# Fitting an antibody to an OsmC family peroxiredoxin

The target is an OsmC family peroxiredoxin from a Gammaproteobacteria bacterium. The site is a largely helical surface bordered by strands.

Target sequence: MPGFTMQIHLIEETKIQMSDFEEDELEISLETEAHYFGAMPMFVASLGRCTFAVLESYSMRLDLPVHDISMELSWEYGSKPTRISDIEMDICWPELPDKRVKAVERAAHLCTIHNTINQCVDIVTKVNAK

Starting antibody Fv: VH: EVQLVQSGAEVKKPGASVKVSCKASGYTFSEDIMYWVRQAPGQGLEWIGEINIPLNAANFNEKFKSRATLTVDTSTSTAYLELSSLRSEDTAVYYCARLPGESYWGQGTLVTVSS VL: DIQMTQSPSSLSASVGDRVTITCKASQNVYKNLAWFQQKPGKAPKGLIYSATNLQSGVPSRFSGSGSGTDFTLTISSLQPEDFATYYCQQDFSATITFGQGTKVEIK

Predicted structure:
């Protein structure tokens, strides 16, 4: 339901569009049936949503509207092993004054997901068979 | 006119702490970022960290993360860098700066660490 | 961390010369690149931001070019007041890094 759900749209195999971040419900859509919304789009979308939380905090201090914020995130794969090697995040915030653009770009680095990706994480896997 | 005026030179012993102040005027301090950069004698520029003033949140060069603290007092438009556990290699001129877009720098504060 | 490498480390030039200084980033920084001038005993002074934009009050003989990993600062006709050390700086990554500096000396 447009305008009542946060939108995550898979545009290409390695590109998503995110919008309507303030909505409590989530809608995932695909540009074509040839695309699959799997683990990598989910992973990248979490970065976008975490970044929005930082932008929202920033907006509250400056009394800026956030309803028209959208993001386009794209990624590339590296090899040995296969992994995401690069993520590009393009934020559109129409109401943001030009003089604040750099401050917002620097603030995006404060996102918890951004910091998590840049550091080692211990992962413990436990399988319980009945 | 944008001005960043820093506190005066400091002489410290190894293991001590130093707190450098930076008073801003001529722009909207409370809506911006304050950067801290240092320069050891005869050396280049090294970023220490920055504080996003609206968010009251700092980001640091990993080299300094465990020893540096960045704070602000918006009522006086003043930013502070505190560096603890000083070593002789921390001898440098410390600058506050506003870097993104049009840049403005404080005059620098010489901190000398000697036994 | 993104390493910024300047070339040359120093140069000697005469007043009126065209001077070029290069800065190479170890990975793509897009246009997130600034140039600073520093004279002995003074704080740095901003020259160029966003790779190509001249800061207010900076003479038009200064220009910046490039994007991605390769950047150039050009002084079209060197003046006596331009003898200084020049630094590039990237702010694309969370960790800001500077080039090692290029000292411009009078011949």
């Amino acid at each position: 339901m447009p305008g009542f759900t946060m939108q995550i749209h898979l545009i290409e195999e390695t590109k998503i569009q995110m919008s309507d971040f303030e909505e409590d419900e989530l809608e995932i859509s695909l540009e074509t049936e040839a695309h699959y919304f799997g683990a990598m789009p989910m992973f990248v979308a979490s970065l976008g949503r975490c970044t929005f939380a930082v932008l929202e905090s920033y907006s509250m201090r400056l009394d800026l509207p956030v309803h028209d914020i959208s993001m386009e995130l794209s990624w590339e794969y590296g090899s040995k092993p296969t992994r995401i090697s690069d993520i590009e995040m393009d934020i559109c915030w129409p109401e943001l004054p030009d003089k604040r653009v750099k401050a917002v770009e620097r603030a995006a680095h404060l996102c918890t997901i951004h910091n998590t990706i840049n550091q080692c994480v211990d992962i413990v896997t436990k399988v319980n068979a009945k | 006119e944008v001005q960043l005026v820093q506190s005066g030179a400091e002489v410290k012993k190894p293991g001590a702490s130093v707190k450098v102040s930076c008073k801003a005027s001529g722009y909207t301090f409370s809506e911006d970022i304050m950067y801290w950069v240092r320069q050891a004698p005869g050396q280049g520029l090294e970023w220490i960290g920055e504080i996003n003033i609206p968010l009251n949140a700092a980001n640091f060069n990993e080299k300094f993360k465990s020893r540096a603290t960045l704070t602000v007092d918006t009522s006086t438009s003043t930013a502070y860098l505190e560096l603890s556990s000083l070593r002789s290699e921390d001898t440098a001129v410390y600058y506050c700066a506003r870097l993104p877009g049009e840049s403005y720098w404080g005059q620098g504060t010489l901190v000398t660490v000697s036994s | 961390d993104i390493q910024m490498t300047q070339s040359p480390s120093s140069l000697s030039a005469s007043v009126g010369d065209r001077v070029t200084i290069t800065c190479k980033a170890s990975q793509n920084v897009y246009k997130n690149l600034a140039w600073f001038q520093q004279k002995p005993g003074k704080a740095p002074k901003g020259l160029i931001y966003s790779a190509t934009n001249l800061q207010s009050g900076v003479p038009s003989r200064f220009s910046g070019s490039g994007s991605g990993t390769d950047f150039t600062l050009t002084i079209s006709s060197l003046q006596p007041e331009d003898f200084a050390t020049y630094y590039c700086q990237q702010d694309f990554s969370a960790t800001i890094t500077f080039g090692q500096g290029t000292k411009v000396e009078i011949k």

All structures and binding effects here come from computation, not experiment. Numbering is sequential along each chain. Antibody residues are marked heavy or light, and unmarked residues belong to the target.

At the start, Arg106 forms a salt bridge with heavy Glu50, lies against heavy Ile33 and light Ile96, and hydrogen-bonds to the CDR-L3 backbone. Heavy Glu31 pairs with Arg100, and light Asp91 with Lys102.

## Around Lys102

Variant 1 puts histidine in place of light Tyr30 and glutamate in place of light Asp91. Predicted affinity falls. Histidine loses the tyrosine's hydrogen bond and packing with Glu88, while glutamate keeps the Lys102 salt bridge but no longer packs there. Either loss could matter.

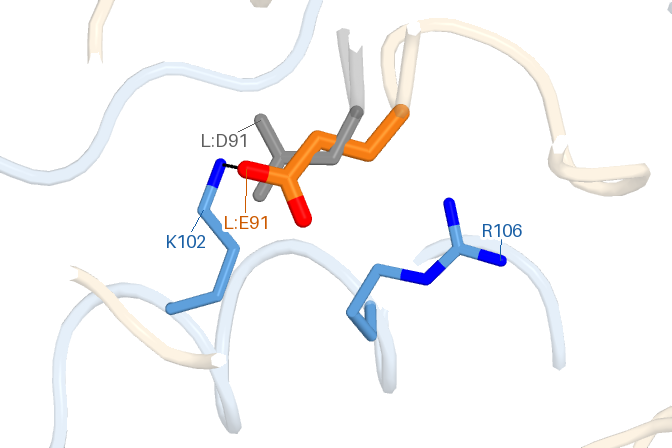
Glutamate (orange) in place of light Asp91 (gray), with the target's Lys102 and Arg106 in blue. In every panel, a dashed line is a polar contact in that particular model; some don't hold up in repeat predictions, and the text doesn't count them.

Variant 2, with histidine in place of heavy Pro100 and serine in place of light Ala94, is predicted to be harmless. Histidine adds Ala103 to proline's contact with Lys102, and serine repeats alanine's contacts. Without a gain, neither is kept.

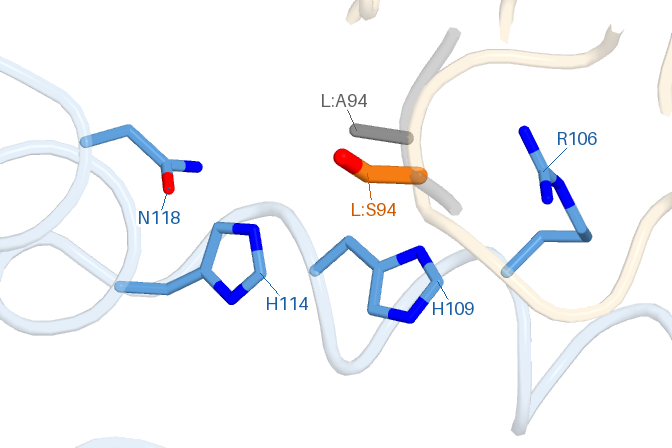
Serine in place of light Ala94, near Arg106 and His109.

Variant 3 has phenylalanine in place of heavy Pro100 and leucine in place of light Ile96. Predicted affinity holds about level. The ring meets Lys102 as proline does, while leucine draws back from Arg106. The working design stays unchanged.

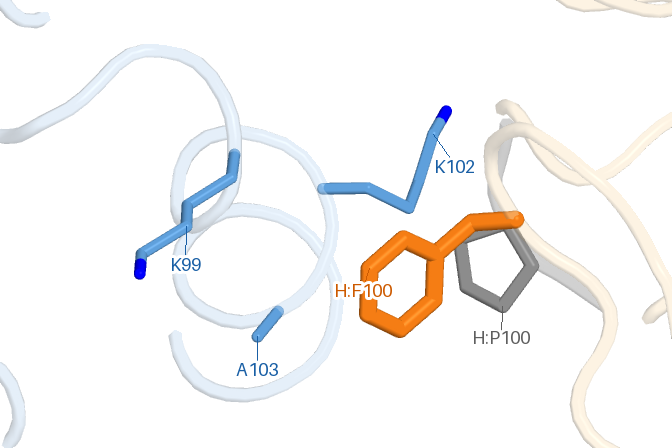
Phenylalanine in place of heavy Pro100, near Lys99, Lys102 and Ala103.

Variant 4 repeats those two mutations, adding glycine in place of heavy Asn52 and glutamate in place of light Asp91. It is far less likely to bind, by the model. No reliable complex emerges, so contacts cannot explain why, though the earlier tolerance casts suspicion on the additions.

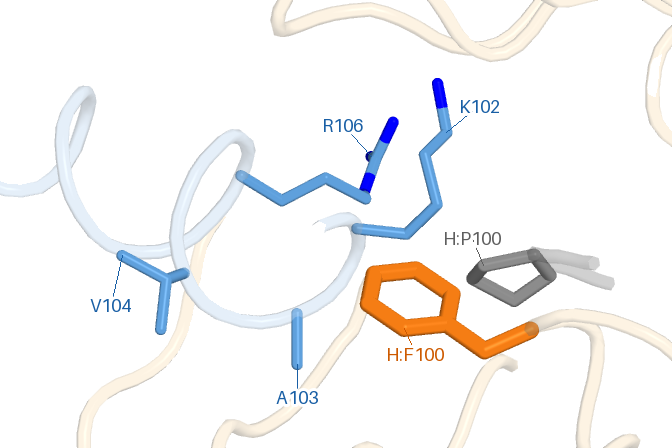
Phenylalanine in place of heavy Pro100, with Lys102, Ala103 and Arg106.

## Arg106 and its surroundings

Variant 5 places glutamate in place of heavy Ala57 and aspartate in place of light Ser93. Predicted affinity falls steeply, and the antibody's placement becomes uncertain. The alanine rests on Leu110, a nonpolar neighbour that may suit a charged group poorly.

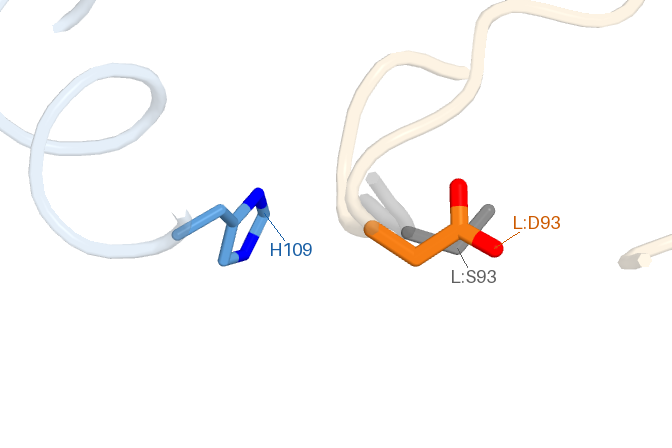
Aspartate in place of light Ser93, beside His109.

Variant 6 combines tryptophan in place of heavy Glu31, valine in place of heavy Leu55, methionine in place of heavy Asn59 and glutamate in place of light Ser93. The set is predicted to be very harmful, leaving no dependable structure. Tryptophan cannot preserve the Arg100 salt bridge, one possible cause among several.

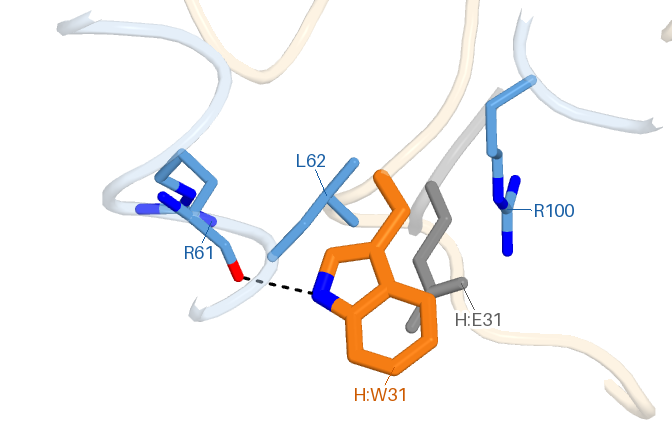
Tryptophan in place of heavy Glu31, near Arg61, Leu62 and Arg100.

With tryptophan in place of heavy Glu50 and serine in place of light Ala94, variant 7 is much less likely to bind, by the model. Its orientation is unresolved. Since variant 2 tolerates the serine, the likelier cause is trading Arg106's acidic partner for a bulky ring.

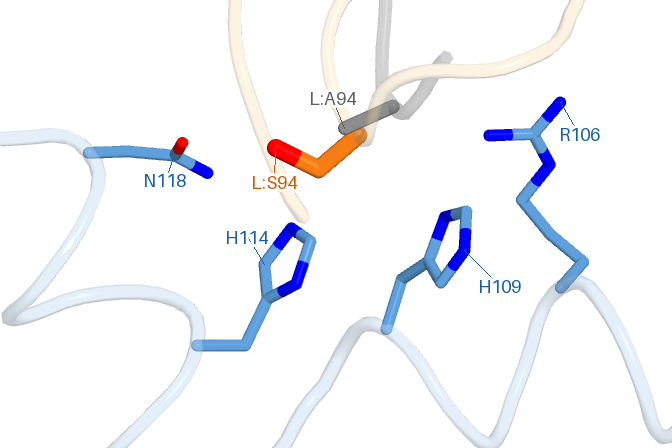
Serine in place of light Ala94, with Arg106, His109, His114 and Asn118.

Variant 8 has leucine in place of heavy Asn52 and lysine in place of light Ala94. Predicted affinity rises, and this becomes the working design. Where asparagine only grazes the target, leucine settles against Arg106, Ala107 and Leu110, plausibly a better match for their hydrocarbon surfaces. Lysine keeps alanine's contacts and reaches Asn115 with a hydrogen bond. Heavy Asn59 also gains a bond to the Arg106 backbone, while light Tyr30 loses its bond to Glu88.

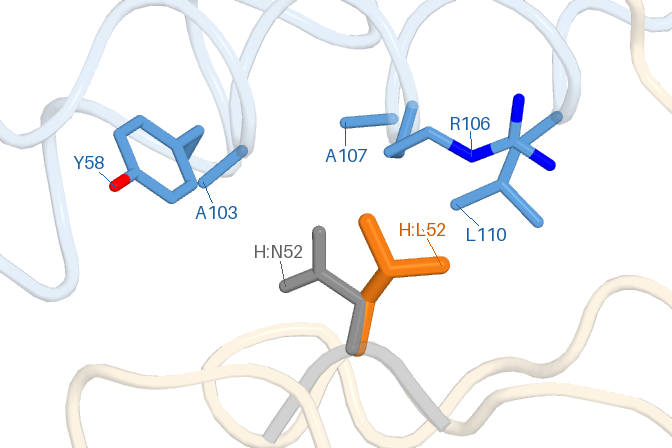
Leucine in place of heavy Asn52, near Arg106, Ala107 and Leu110.

## The Tyr58 helix and the light-chain contacts

Variant 9 carries tyrosine in place of heavy Pro54, phenylalanine in place of heavy Leu55, and alanine in place of both heavy Pro100 and light Asn32. Together they are predicted to be harmful. The rings cover more target residues, but proline's backbone hydrogen bond to Arg61 and asparagine's bond to Lys102 disappear, perhaps outweighing the added packing.

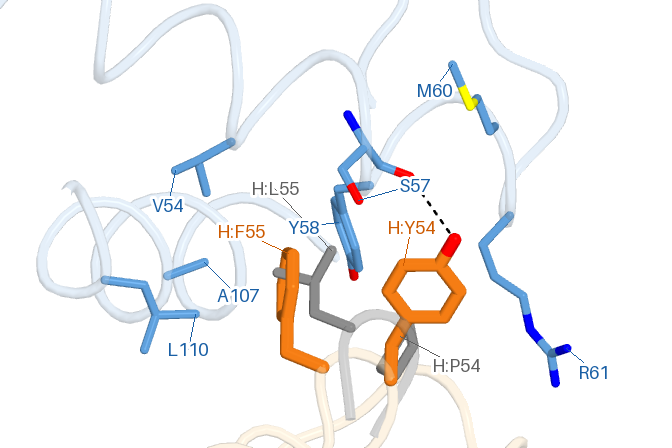
Phenylalanine in place of heavy Leu55 and tyrosine in place of heavy Pro54, near Ser57, Tyr58 and Arg61.

Variant 10 has phenylalanine in place of heavy Tyr35, valine in place of heavy Leu55, aspartate in place of heavy Asn59 and isoleucine in place of heavy Pro100. Predicted affinity falls. The shorter valine misses Tyr58, and aspartate, lacking asparagine's amide donor, loses the hydrogen bond to the Arg106 backbone. Both may contribute.

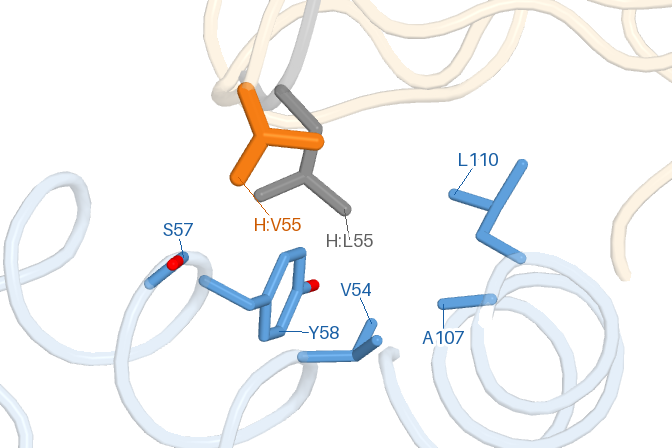
Valine in place of heavy Leu55, near Ser57 and Tyr58.

Histidine in place of light Tyr30 and glutamine in place of light Asp91 make variant 11 less likely to bind, by the model. Both tyrosine and histidine merely brush Glu88 here. The likelier cost is the Lys102 salt bridge, which neutral glutamine cannot form.

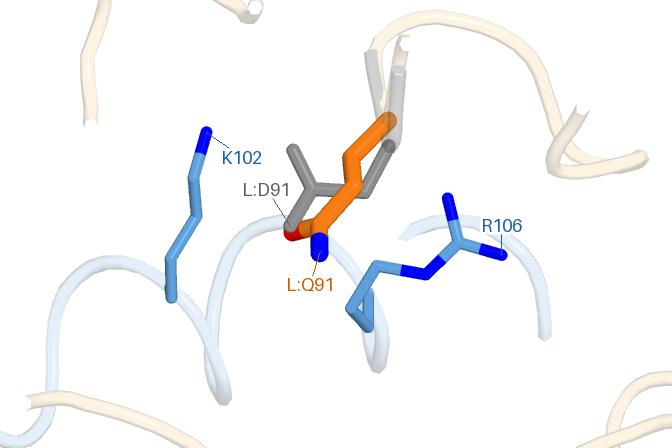
Glutamine in place of light Asp91, with Lys102 and Arg106.

Variant 12 combines phenylalanine in place of heavy Glu31, glutamine in place of heavy Leu52, tryptophan in place of heavy Pro54 and valine in place of heavy Leu55. Predicted affinity falls sharply. The aromatics add contacts, but the Arg100 salt bridge is gone, glutamine loses leucine's packing against Arg106, and valine hardly reaches the target. Bulk apparently does not compensate.

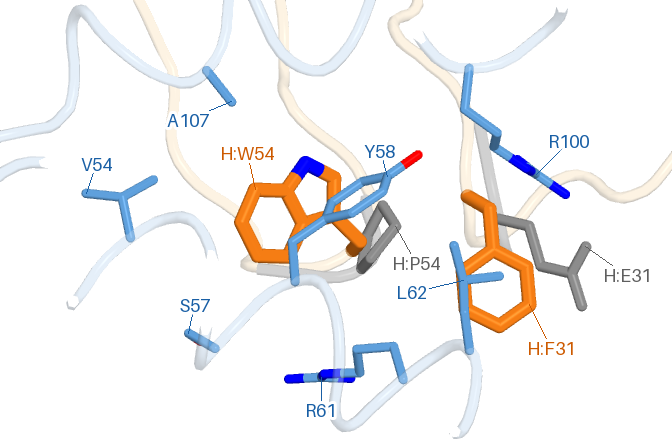
Tryptophan in place of heavy Pro54 and phenylalanine in place of heavy Glu31, near Tyr58, Arg61 and Arg100.

Variant 13 carries valine in place of heavy Pro54, glycine in place of heavy Pro100, tyrosine in place of light Asn32 and leucine in place of light Phe92. The set is predicted to be helpful and enters the working design. Valine retains the backbone bond to Arg61 and adds Leu62, while glycine largely releases Lys102. Tyrosine exchanges asparagine's Lys102 hydrogen bond for one with Glu105 and lies against Lys126. Leucine finds nonpolar Val124, and light Tyr30 regains its Glu88 bond. No single mutation can claim the gain.

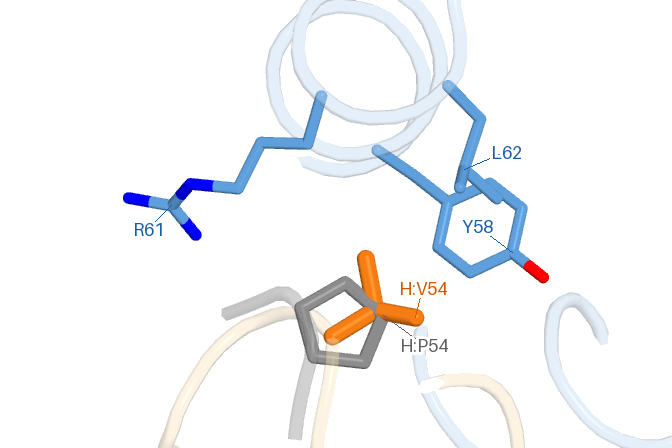
Valine in place of heavy Pro54, with Tyr58, Arg61 and Leu62.

## The Arg106 helix and the neighbouring strand

Variant 14 has glycine in place of heavy Ala58 and asparagine in place of heavy Gly100. Predicted affinity is essentially unchanged, and neither is kept. The new glycine skims Leu110 as alanine does. Asparagine meets Lys102 and hydrogen-bonds to the Lys99 backbone, without evident benefit.

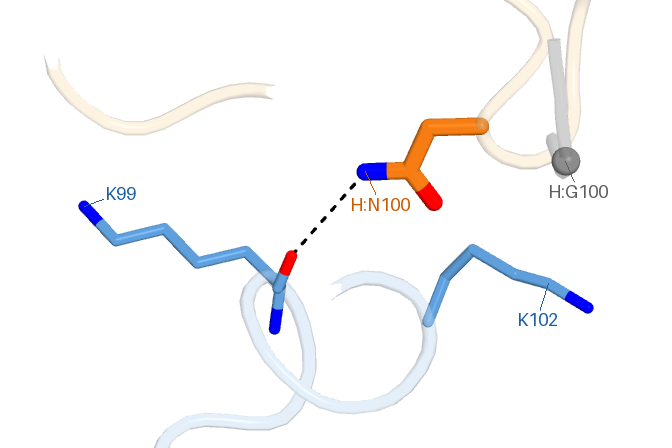
Asparagine in place of heavy Gly100, near Lys99 and Lys102.

In variant 15, serine in place of light Leu92 and aspartate in place of light Ile96 are predicted to be very harmful. Serine abandons Val124, and aspartate replaces packing against Arg106 with a salt bridge. That bridge may not repay the lost nonpolar contact, especially as heavy Glu50 already offsets the arginine's charge.

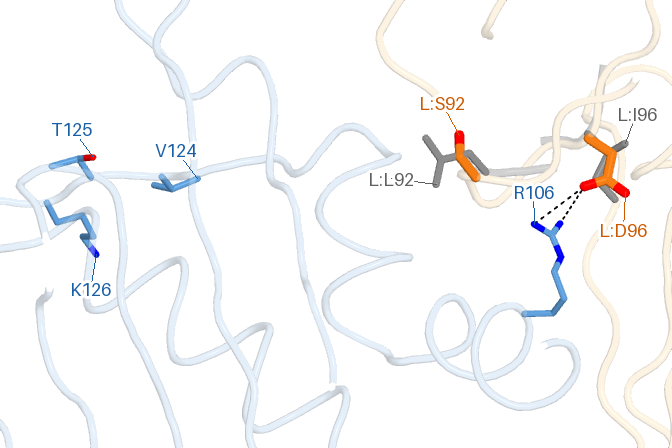
Serine in place of light Leu92 and aspartate in place of light Ile96, near Arg106 and Val124.

Variant 16, with tyrosine in place of heavy Asn59 and arginine in place of heavy Gly100, is far less likely to bind, by the model. Its contacts cannot be assigned reliably. Tyrosine may forfeit asparagine's bond to the Arg106 backbone, and arginine may repel Lys102.

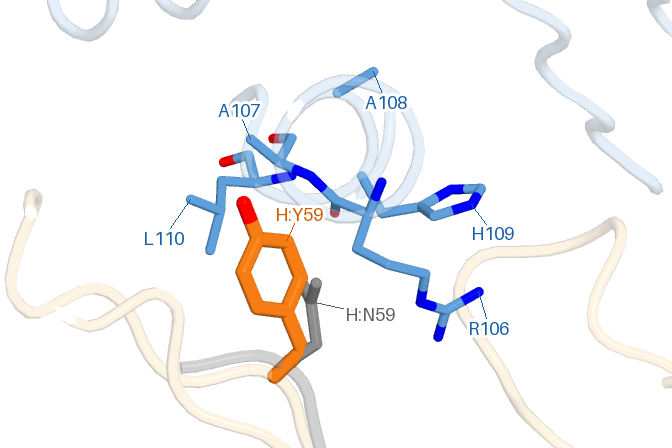
Tyrosine in place of heavy Asn59, overlaid on the earlier design's pose near Arg106, His109 and Leu110.

Variant 17 has serine in place of heavy Asn56 and phenylalanine in place of light Ser93. Predicted affinity rises, and both are kept. Heavy position 56 makes no lasting contact either way. Phenylalanine preserves the backbone bond to Arg106 and adds packing against Val124, a plausible source of the gain, although it is never tested alone. Light Gln27 also gains a hydrogen bond to Asp122.

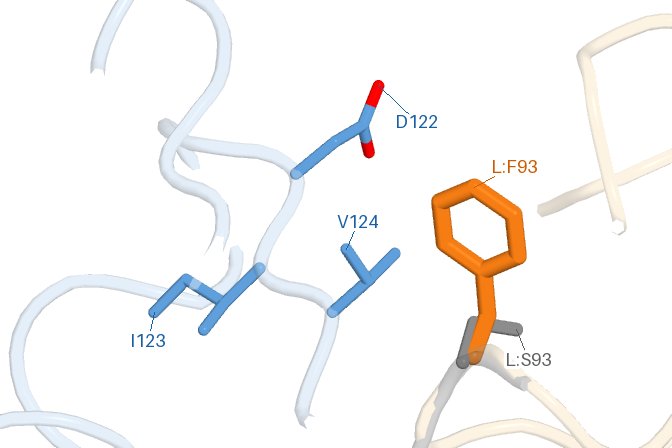
Phenylalanine in place of light Ser93, near Asp122, Ile123 and Val124.

## The whole interface

Variant 17 is the best design overall, with a confidently modelled interface and predicted affinity far above the start. It carries the mutations of variants 8, 13 and 17.

Final sequence: VH: EVQLVQSGAEVKKPGASVKVSCKASGYTFSEDIMYWVRQAPGQGLEWIGEILIVLSAANFNEKFKSRATLTVDTSTSTAYLELSSLRSEDTAVYYCARLGGESYWGQGTLVTVSS VL: DIQMTQSPSSLSASVGDRVTITCKASQNVYKYLAWFQQKPGKAPKGLIYSATNLQSGVPSRFSGSGSGTDFTLTISSLQPEDFATYYCQQDLFKTITFGQGTKVEIK

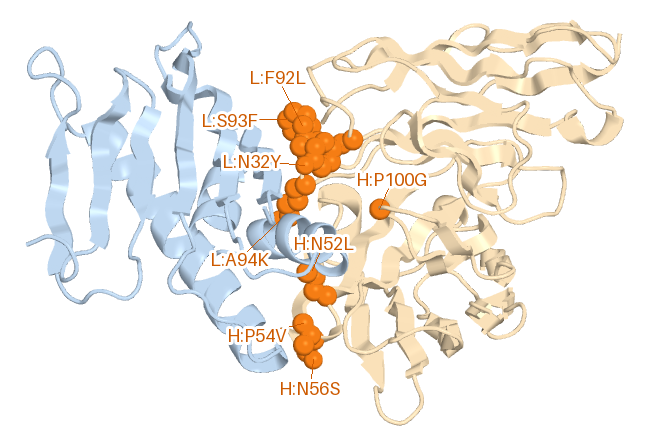
The final complex, with the target pale blue, the antibody pale orange and side chains that differ from the start as orange spheres.

The predictions favor acidic partners for the target's basic residues: heavy Glu31 for Arg100, light Asp91 for Lys102 and heavy Glu50 for Arg106. Around Arg106, they favor nonpolar heavy Leu52 and light Ile96, with hydrogen bonds from heavy Asn59 and the CDR-L3 backbone.

Farther out, they favor moderate hydrophobic side chains at heavy 54 and 55 against Tyr58, hydrophobic ones at light 92 and 93 against Val124, and long hydrogen-bonding ones at light 30, 32 and 94. Heavy 100 tolerates several shapes.

They disfavor combinations that remove the existing salt bridges, put aromatics at heavy 54 and 55, or introduce acids at heavy 57 or 59 or light 93 or 96. Because every variant changes several residues, each single-position preference remains an inference.